# Substitutions in a minibinder for a bacterial transcriptional regulator

Target, a transcriptional regulator from a Gammaproteobacteria bacterium: MSAYSTIITRNATAASQLLKAVANPNRLMILSQLRLLGGQSASQLLTNLSLSQPALSQHLAIMLDEGLIAKEKKGKVTHYRINAGVVSELLELLDRHFSQSL

Starting binder, a helical protein of 78 residues: SRERRVLREIIEIVEEAMRRRASPEGRRRVLREVRRRAKAAGVPLLAALEAIAEAARRAGVEDPREYARAYQEVNEED

Predicted structure:
């Protein structure tokens, strides 16, 4: 058994939960904005998405609960940022992959 | 498609600016031209930001955020 194979086998549930949490077009677009721009408020995220405020809040709650993003306060306003380095790496991989078609 | 062509043009324009280490003023001038082309072709903000990230990869720039944030600011001027 390669060390690579052993790592995935031991962590399949955690890896699956991570992938499930990112597997949504709107969540991927939210995460891409956070990676490319840094921290953003909910109103900034709404500007670029075709989502109601309750739908955005639901996606943010899912990603907060799964540890993909974290809250931070900038003055009186809550901002969101990517929390997990593996998420940033995944987004970079996807961005690089789809940019190759250009 | 027209969108794909414009995205390639944006990548090339921004890559060149990054390679020549354009001043903050030069960067904003370039990004206003990017906005003009993006607006004409219906390229949304996120797609343009992804093109800027690709330009950074091609130019060997580790962090595209200065250009990305400047582009967001240029877009907000309208």
């Amino acid at each position: 058994m390669s060390a690579y194979s052993t790592i995935i086998t031991r962590n399949a549930t955690a890896a699956s939960q991570l992938l499930k949490a990112v597997a949504n077009p709107n969540r991927l677009m939210i995460l891409s904005q956070l990676r490319l721009l840094g921290g953003q408020s909910a109103s900034q995220l709404l500007t670029n998405l075709s989502l109601s405020q309750p739908a955005l809040s639901q996606h943010l709650a899912i990603m907060l609960d799964e540890g993909l993003i974290a809250k931070e306060k900038k003055g009186k306003v809550t901002h969101y940022r990517i929390n997990a380095g593996v998420v940033s790496e995944l987004l970079e991989l996807l961005d690089r992959h789809f940019s190759q078609s250009l | 498609s027209r969108e794909r062509r414009v995205l390639r043009e944006i990548i090339e324009i921004v890559e060149e600016a990054m390679r020549r280490r354009a001043s903050p003023e030069g960067r904003r001038r370039v990004l206003r031209e990017v906005r003009r082309r993006a607006k004409a072709a219906g390229v949304p903000l996120l797609a343009a930001l992804e093109a800027i990230a690709e330009a950074a990869r091609r130019a060997g720039v580790e962090d595209p955020r200065e250009y990305a944030r400047a582009y967001q600011e240029v877009n907000e001027e309208d």

The site on the target is mostly helical. It offers nonpolar side chains (Met29, Leu36, Leu37, Leu49, Leu102), polar ones (including Gln33, Gln44, Asn48 and Ser99) and the charged Asp95 and Arg96.

Every structure and every effect on binding described here comes from computation, not experiment. Each design is compared with the parent sequence, meaning the best one so far.

## Arg8→Lys + Arg57→Tyr

These binder arginines sit in helices 1 and 3. The starting binder has no reliable placement on the target, so their contacts are unknown. If this design were built, would it outbind the parent sequence?

Prediction: Probably not; it would fall short. Its placement is also uncertain, leaving the loss unexplained, and both substitutions are dropped.

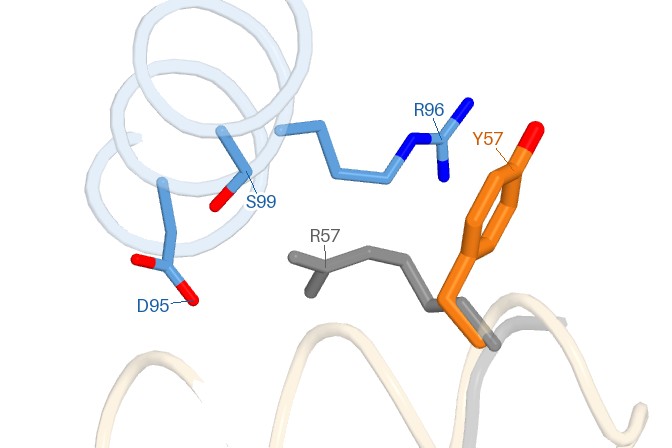
Arg57→Tyr, with the old side chain in gray, the new one in orange, and target Asp95, Arg96 and Ser99 in blue. In every panel, a dashed line is a polar contact in that particular model; the text follows the consensus of the predictions, so the two can differ.

## Arg65→Lys

Binder Arg65, in helix 4, has no contacts that can yet be assigned. Does lysine here gain or lose predicted affinity?

Prediction: Neither; affinity is roughly conserved. The charge is unchanged and the complex remains ill defined. The parent sequence keeps its arginine.

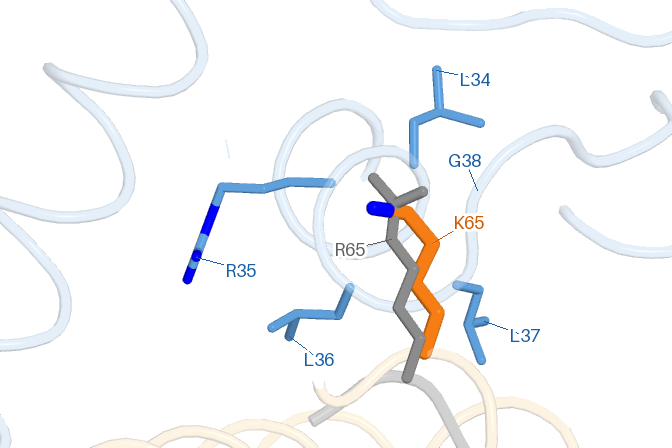
Arg65→Lys with target Arg35, Leu36 and Leu37.

## Ala53→Gly + Arg57→Glu

Both binder positions lie in helix 3, with no known partners. What do these substitutions do to modelled affinity?

Prediction: They lower it, and neither is kept. Glycine may destabilize the helix, but no dependable structure is available, and its effect cannot be separated from the charge reversal.

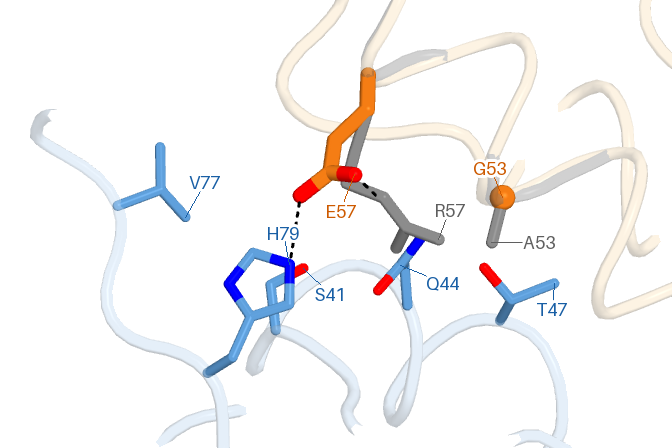
Ala53→Gly + Arg57→Glu, with the old binder overlaid on the new pose, near target Gln44, Thr47 and His79.

## Glu50→Lys

Binder Glu50, in helix 3, likewise has no established contacts. Does reversing its charge reduce the binder's expected hold on the target?

Prediction: No, the hold becomes firmer. The binder now has a defined position, with Lys50 resting against target Asp95 in a salt bridge. Glutamate would presumably be repelled there. Lys50 joins the parent sequence.

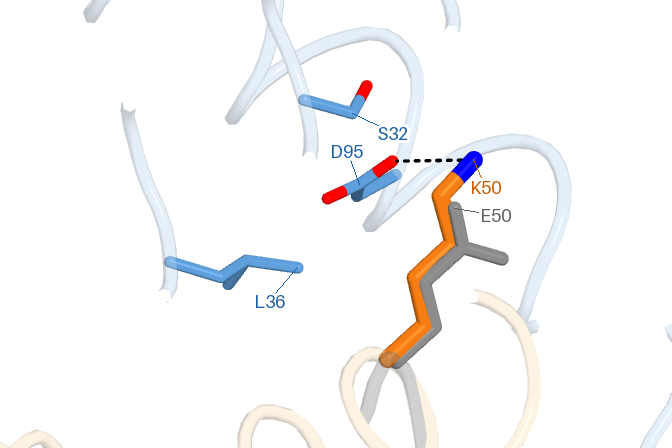
Glu50→Lys with target Ser32, Leu36 and Asp95.

## Leu49→Ile

The binder's Leu49, in helix 3, lies against target Leu36 and Leu37. For predicted binding, is isoleucine an improvement or a regression?

Prediction: A regression, so leucine stays. The binder can no longer be placed reliably. The two side chains are similarly hydrophobic, which suggests that branching next to the backbone gives the less suitable shape.

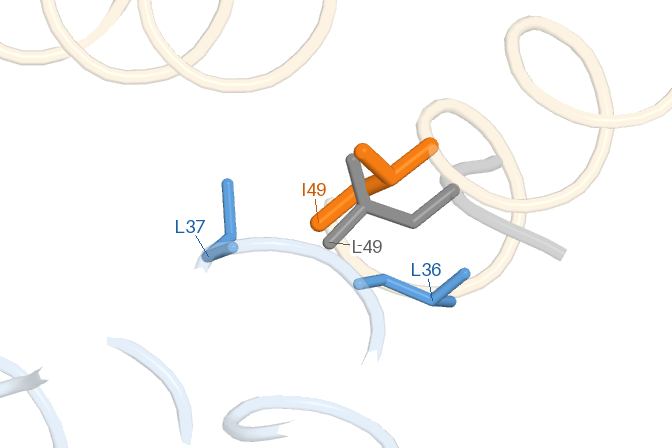
Binder Leu49→Ile with target Leu36 and Leu37.

## Arg57→Asp + Arg69→Trp

Binder Arg57, in helix 3, touches target Arg96 and sits near the like charge of target Arg35. Binder Arg69, in helix 4, hydrogen-bonds to the backbone of target Leu37. Is replacing both harmful or helpful to the modelled complex?

Prediction: Very harmful, and the pair is discarded. No clear binding arrangement survives. Aspartate's poor fit to helices may outweigh any relief of repulsion, but neither substitution is tested alone.

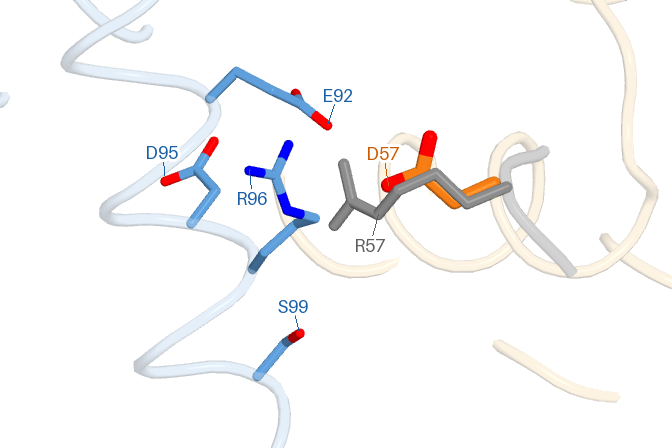
Arg57→Asp, overlaid on the parent's pose, with target Glu92, Asp95 and Arg96.

## Lys50→Arg

Binder Lys50 forms the salt bridge from helix 3 to target Asp95. Would an arginine version, if made, beat the parent sequence?

Prediction: Probably not; it would bind less well. Arg50 keeps the bridge and hydrogen-bonds to target Ser32, but binder Leu46, Glu54 and Arg65 lose contacts with target Gln33, Ser99 and Leu37, respectively. The larger group may shift the binder. Lysine remains.

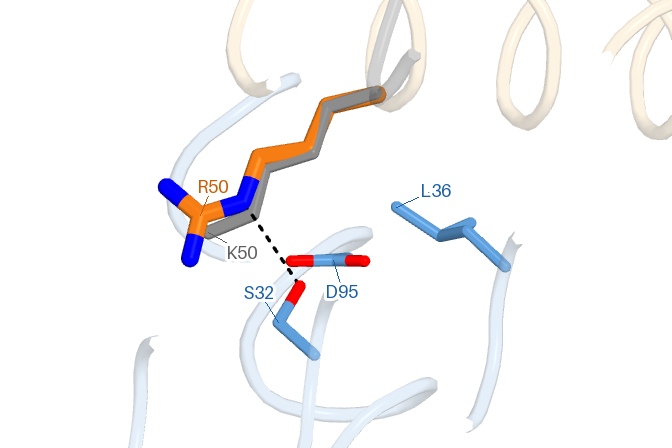
Lys50→Arg with target Ser32, Leu36 and Asp95.

## Ala68→Leu

Binder Ala68, in helix 4, only grazes target Leu36 and Leu37. Does the leucine design gain or lose computed affinity?

Prediction: It gains affinity and becomes the parent sequence. Leu68 settles against target Leu36, probably filling nonpolar space that alanine leaves open. Binder Arg65 also engages that leucine and its backbone, although binder Glu54 loses its hydrogen bond to target Ser99.

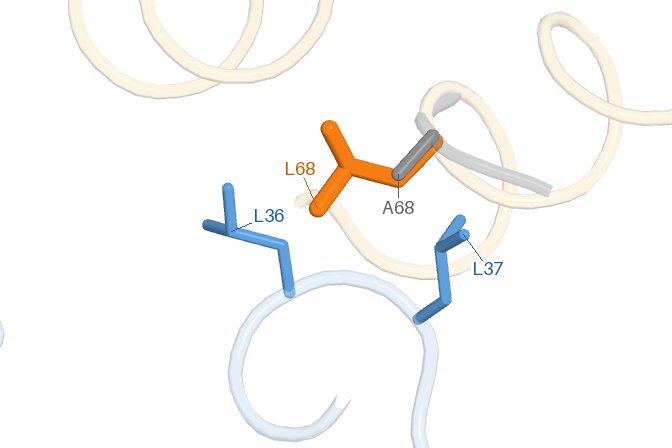
Ala68→Leu with target Leu36 and Leu37.

## Arg4→Lys + Leu46→Asn

Binder Arg4, in helix 1, touches target Ser101 and hydrogen-bonds to its backbone. Binder Leu46, in helix 3, sits against target Met29, Ser32 and Gln33. What happens to expected affinity when both change?

Prediction: It falls sharply, and neither is kept. Lys4 touches target Leu102 instead, while Asn46 trades the leucine's packing for a hydrogen bond to target Gln33. Lost nonpolar contact is a plausible cause, though either substitution could contribute.

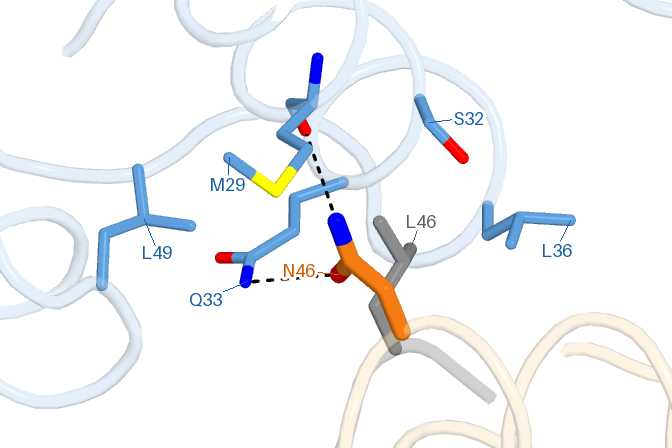
Leu46→Asn with target Met29, Ser32 and Gln33.

## Pro44→Met + Tyr71→Phe

Neither binder Pro44, in the loop before helix 3, nor Tyr71, in helix 4, consistently touches the target. Does replacing them loosen the predicted hold?

Prediction: No, it tightens, and both are carried forward. Met44 reaches target Met29 and Leu49. Binder Leu46 gains contact with target Leu49 and a backbone-to-backbone hydrogen bond with target Asn48, while binder Leu49 meets target Gln33. Phe71 makes no lasting contact, so methionine is the likelier contributor, though it is not tested separately.

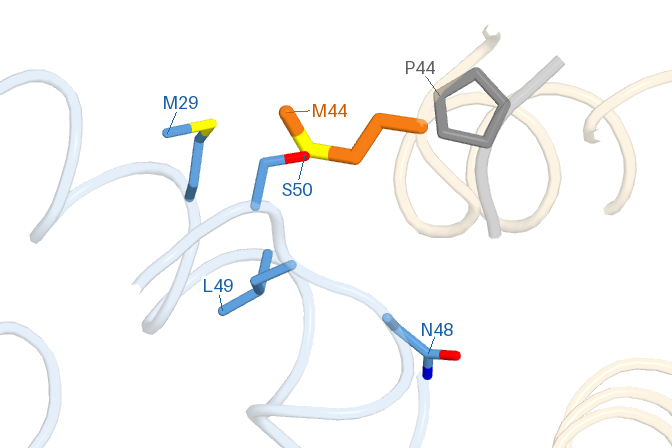
Pro44→Met with target Met29, Asn48 and Leu49.

## Arg8→Gln + Met44→Ala

Binder Arg8, in helix 1, leans on target Leu102, and the loop's Met44 covers target Met29 and Leu49. Is shortening both an improvement or a regression in modelled binding?

Prediction: A large regression, so the parent sequence stands. Neither new residue holds a target contact. Binder Leu46 loses its backbone bond to target Asn48, and binder Leu49 leaves target Gln33 and Asn48. Met44 may brace its neighbors, but the loss at position 8 could matter too.

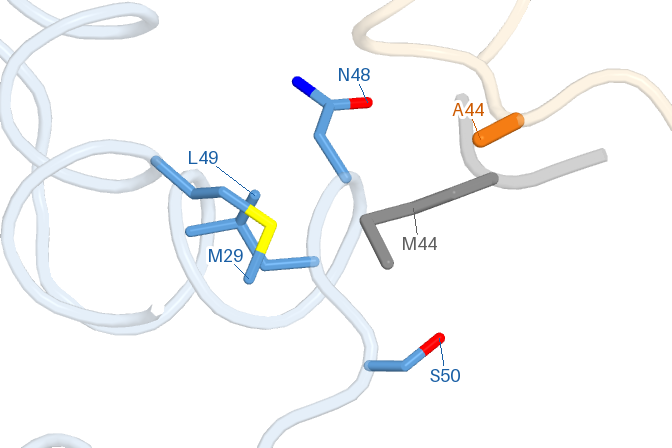
Met44→Ala with target Met29, Asn48 and Leu49.

## Leu46→Ala + Gln72→Phe

Binder Leu46 nestles among target Met29, Gln33 and Leu49, its backbone bonded to that of target Asn48. Binder Gln72, in helix 4, touches target Leu37 and hydrogen-bonds to target Gln40. Do these substitutions help or harm the computed complex?

Prediction: They harm it greatly and are dropped. The binder's position becomes uncertain. Alanine may leave a cavity, and phenylalanine cannot supply glutamine's hydrogen bond, so either could be responsible.

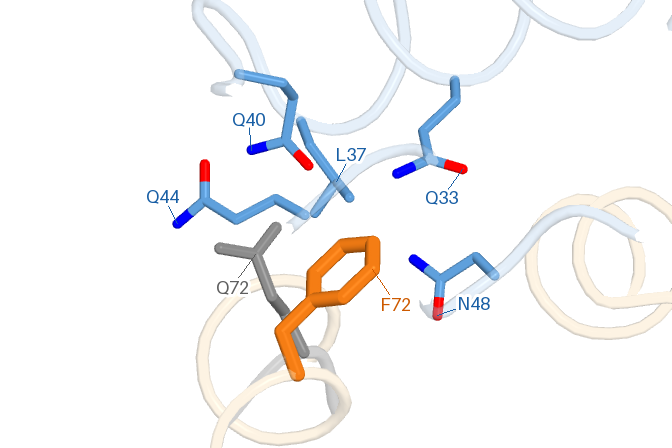
Gln72→Phe, overlaid on the parent's pose, with target Leu37, Gln40 and Asn48.

## Arg8→Trp

Binder Arg8 lies along target Leu102. Assuming a tryptophan version were built, would it outbind the parent sequence?

Prediction: Probably not; it would fall short. Trp8 still touches Leu102, but binder Ile11 no longer does, and binder Lys50 loses its packing against target Asp95. The bulky ring may displace neighboring contacts. Arginine stays.

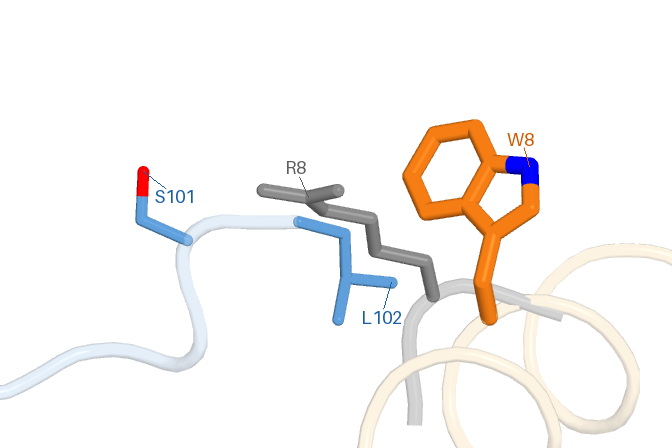
Arg8→Trp with target Ser101 and Leu102.

## Leu45→Ile

Binder Leu45, at the start of helix 3, rests on target Asn48. Is predicted affinity gained or lost with isoleucine?

Prediction: It is lost, and leucine is retained. Ile45 still meets Asn48, but that residue's backbone bond to binder Leu46 disappears. Binder Met44 also leaves target Leu49, and binder Leu49 leaves target Gln33. The altered branching probably disturbs the local fit.

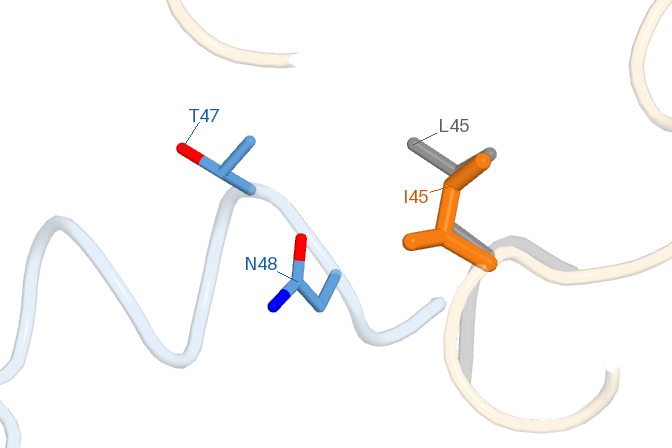
Leu45→Ile with target Thr47 and Asn48.

## Leu46→Phe + Arg65→Glu

Binder Leu46 contacts target Met29, Gln33, Asn48 and Leu49, whereas binder Arg65 just brushes target Arg35 and Leu36. How does this pair change expected affinity?

Prediction: It lowers affinity steeply and is discarded. The model gives no trustworthy placement. Phenylalanine may be too large for the leucine's space, although the charge reversal in helix 4 clouds that reading.

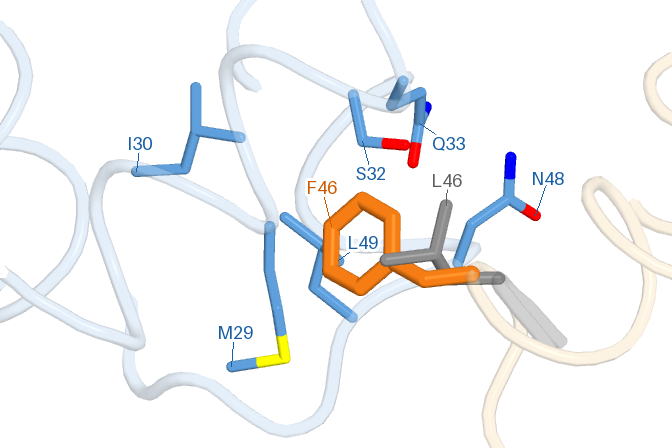
Leu46→Phe, overlaid on the parent's pose, with target Met29, Gln33 and Leu49.

## Glu54→Thr + Arg69→Trp

Binder Glu54, in helix 3, touches target Ser99, and Arg69, in helix 4, now only skims target Leu37. Does replacing them weaken the modelled hold?

Prediction: No, the hold strengthens, and both enter the parent sequence. Trp69 lies against target Leu37 and hydrogen-bonds to its backbone, plausibly because its ring offers both a nonpolar face and an NH donor. Thr54 still touches target Ser99, which gains a hydrogen bond from binder Arg57. Neither substitution earns sole credit, but the earlier loss with Trp69 may reflect its partner Asp57 or the different parent sequence.

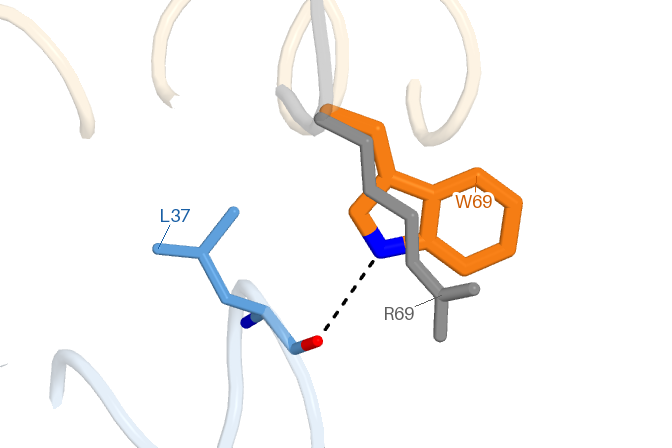
Arg69→Trp with target Leu37.

## Glu76→Asp

Binder Glu76, in helix 4, hydrogen-bonds to target Gln44. In predicted binding, is aspartate a step forward or back?

Prediction: A step back, so glutamate stays. Asp76 has no stable target contact, and binder Asn75 loses its hydrogen bond to target Asn48, though binder Leu46 picks up target Ser32. Aspartate keeps the charge but is probably too short to reach.

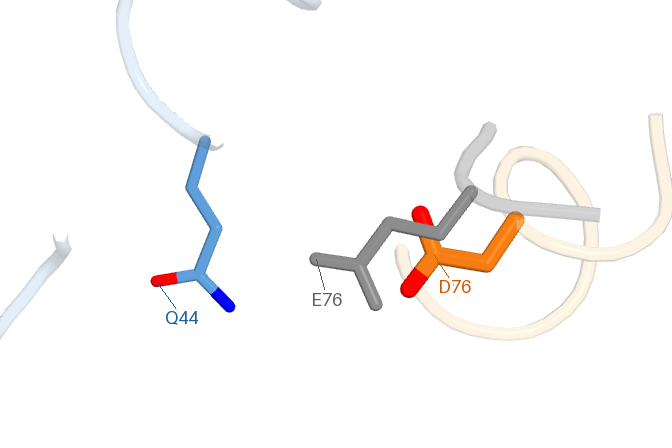
Glu76→Asp with target Gln44.

## The resulting sequence

The best design overall carries Pro44→Met + Glu50→Lys + Glu54→Thr + Ala68→Leu + Arg69→Trp + Tyr71→Phe. It is predicted to bind far better than the starting binder, through a confidently modelled interface.

Its sequence: SRERRVLREIIEIVEEAMRRRASPEGRRRVLREVRRRAKAAGVMLLAALKAIATAARRAGVEDPREYLWAFQEVNEED

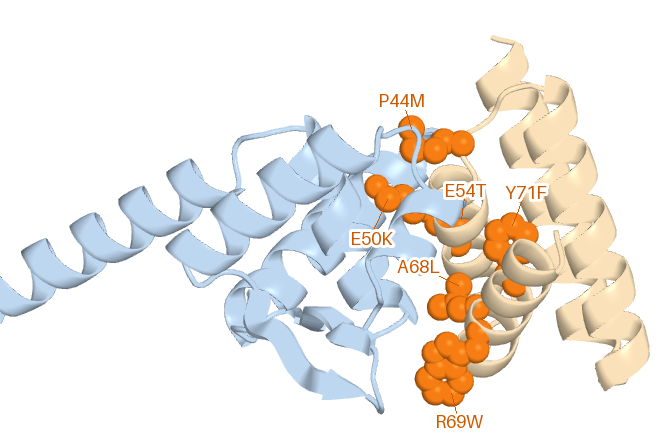
The whole final complex, with the target in pale blue, the binder in pale orange and the side chains that differ from the start as orange spheres.

## What this target wants from a binder

The predictions favor a closely fitted nonpolar center. Binder Met44 and Leu46 cover target Met29 and Leu49, binder Leu45 rests on target Asn48, and binder Leu49, Leu68 and Trp69 cover the target's Leu36 and Leu37 patch. Single substitutions support leucine at binder positions 45, 49 and 68, while the evidence for 44, 46 and 69 comes from pairs.

Around that center, they favor polar side chains of suitable charge and reach: binder Lys50 for target Asp95, and binder Glu76 for target Gln44. The model also has binder Gln72 and Asn75 hydrogen-bonding to target Asn48, binder Thr54 and Arg57 meeting target Ser99, and binder Arg4, Leu7, Arg8, Ile11 and Arg58 holding the target's terminal Ser101 and Leu102.

The predictions disfavor several seemingly conservative changes in the binder: isoleucine at 45 or 49, arginine at 50 and aspartate at 76. They also disfavor tryptophan at 8 and every tested pair that replaces Leu46 or Arg57. A substitution that keeps its own contact can still fare worse when other contacts slip, so each is best judged across the whole interface.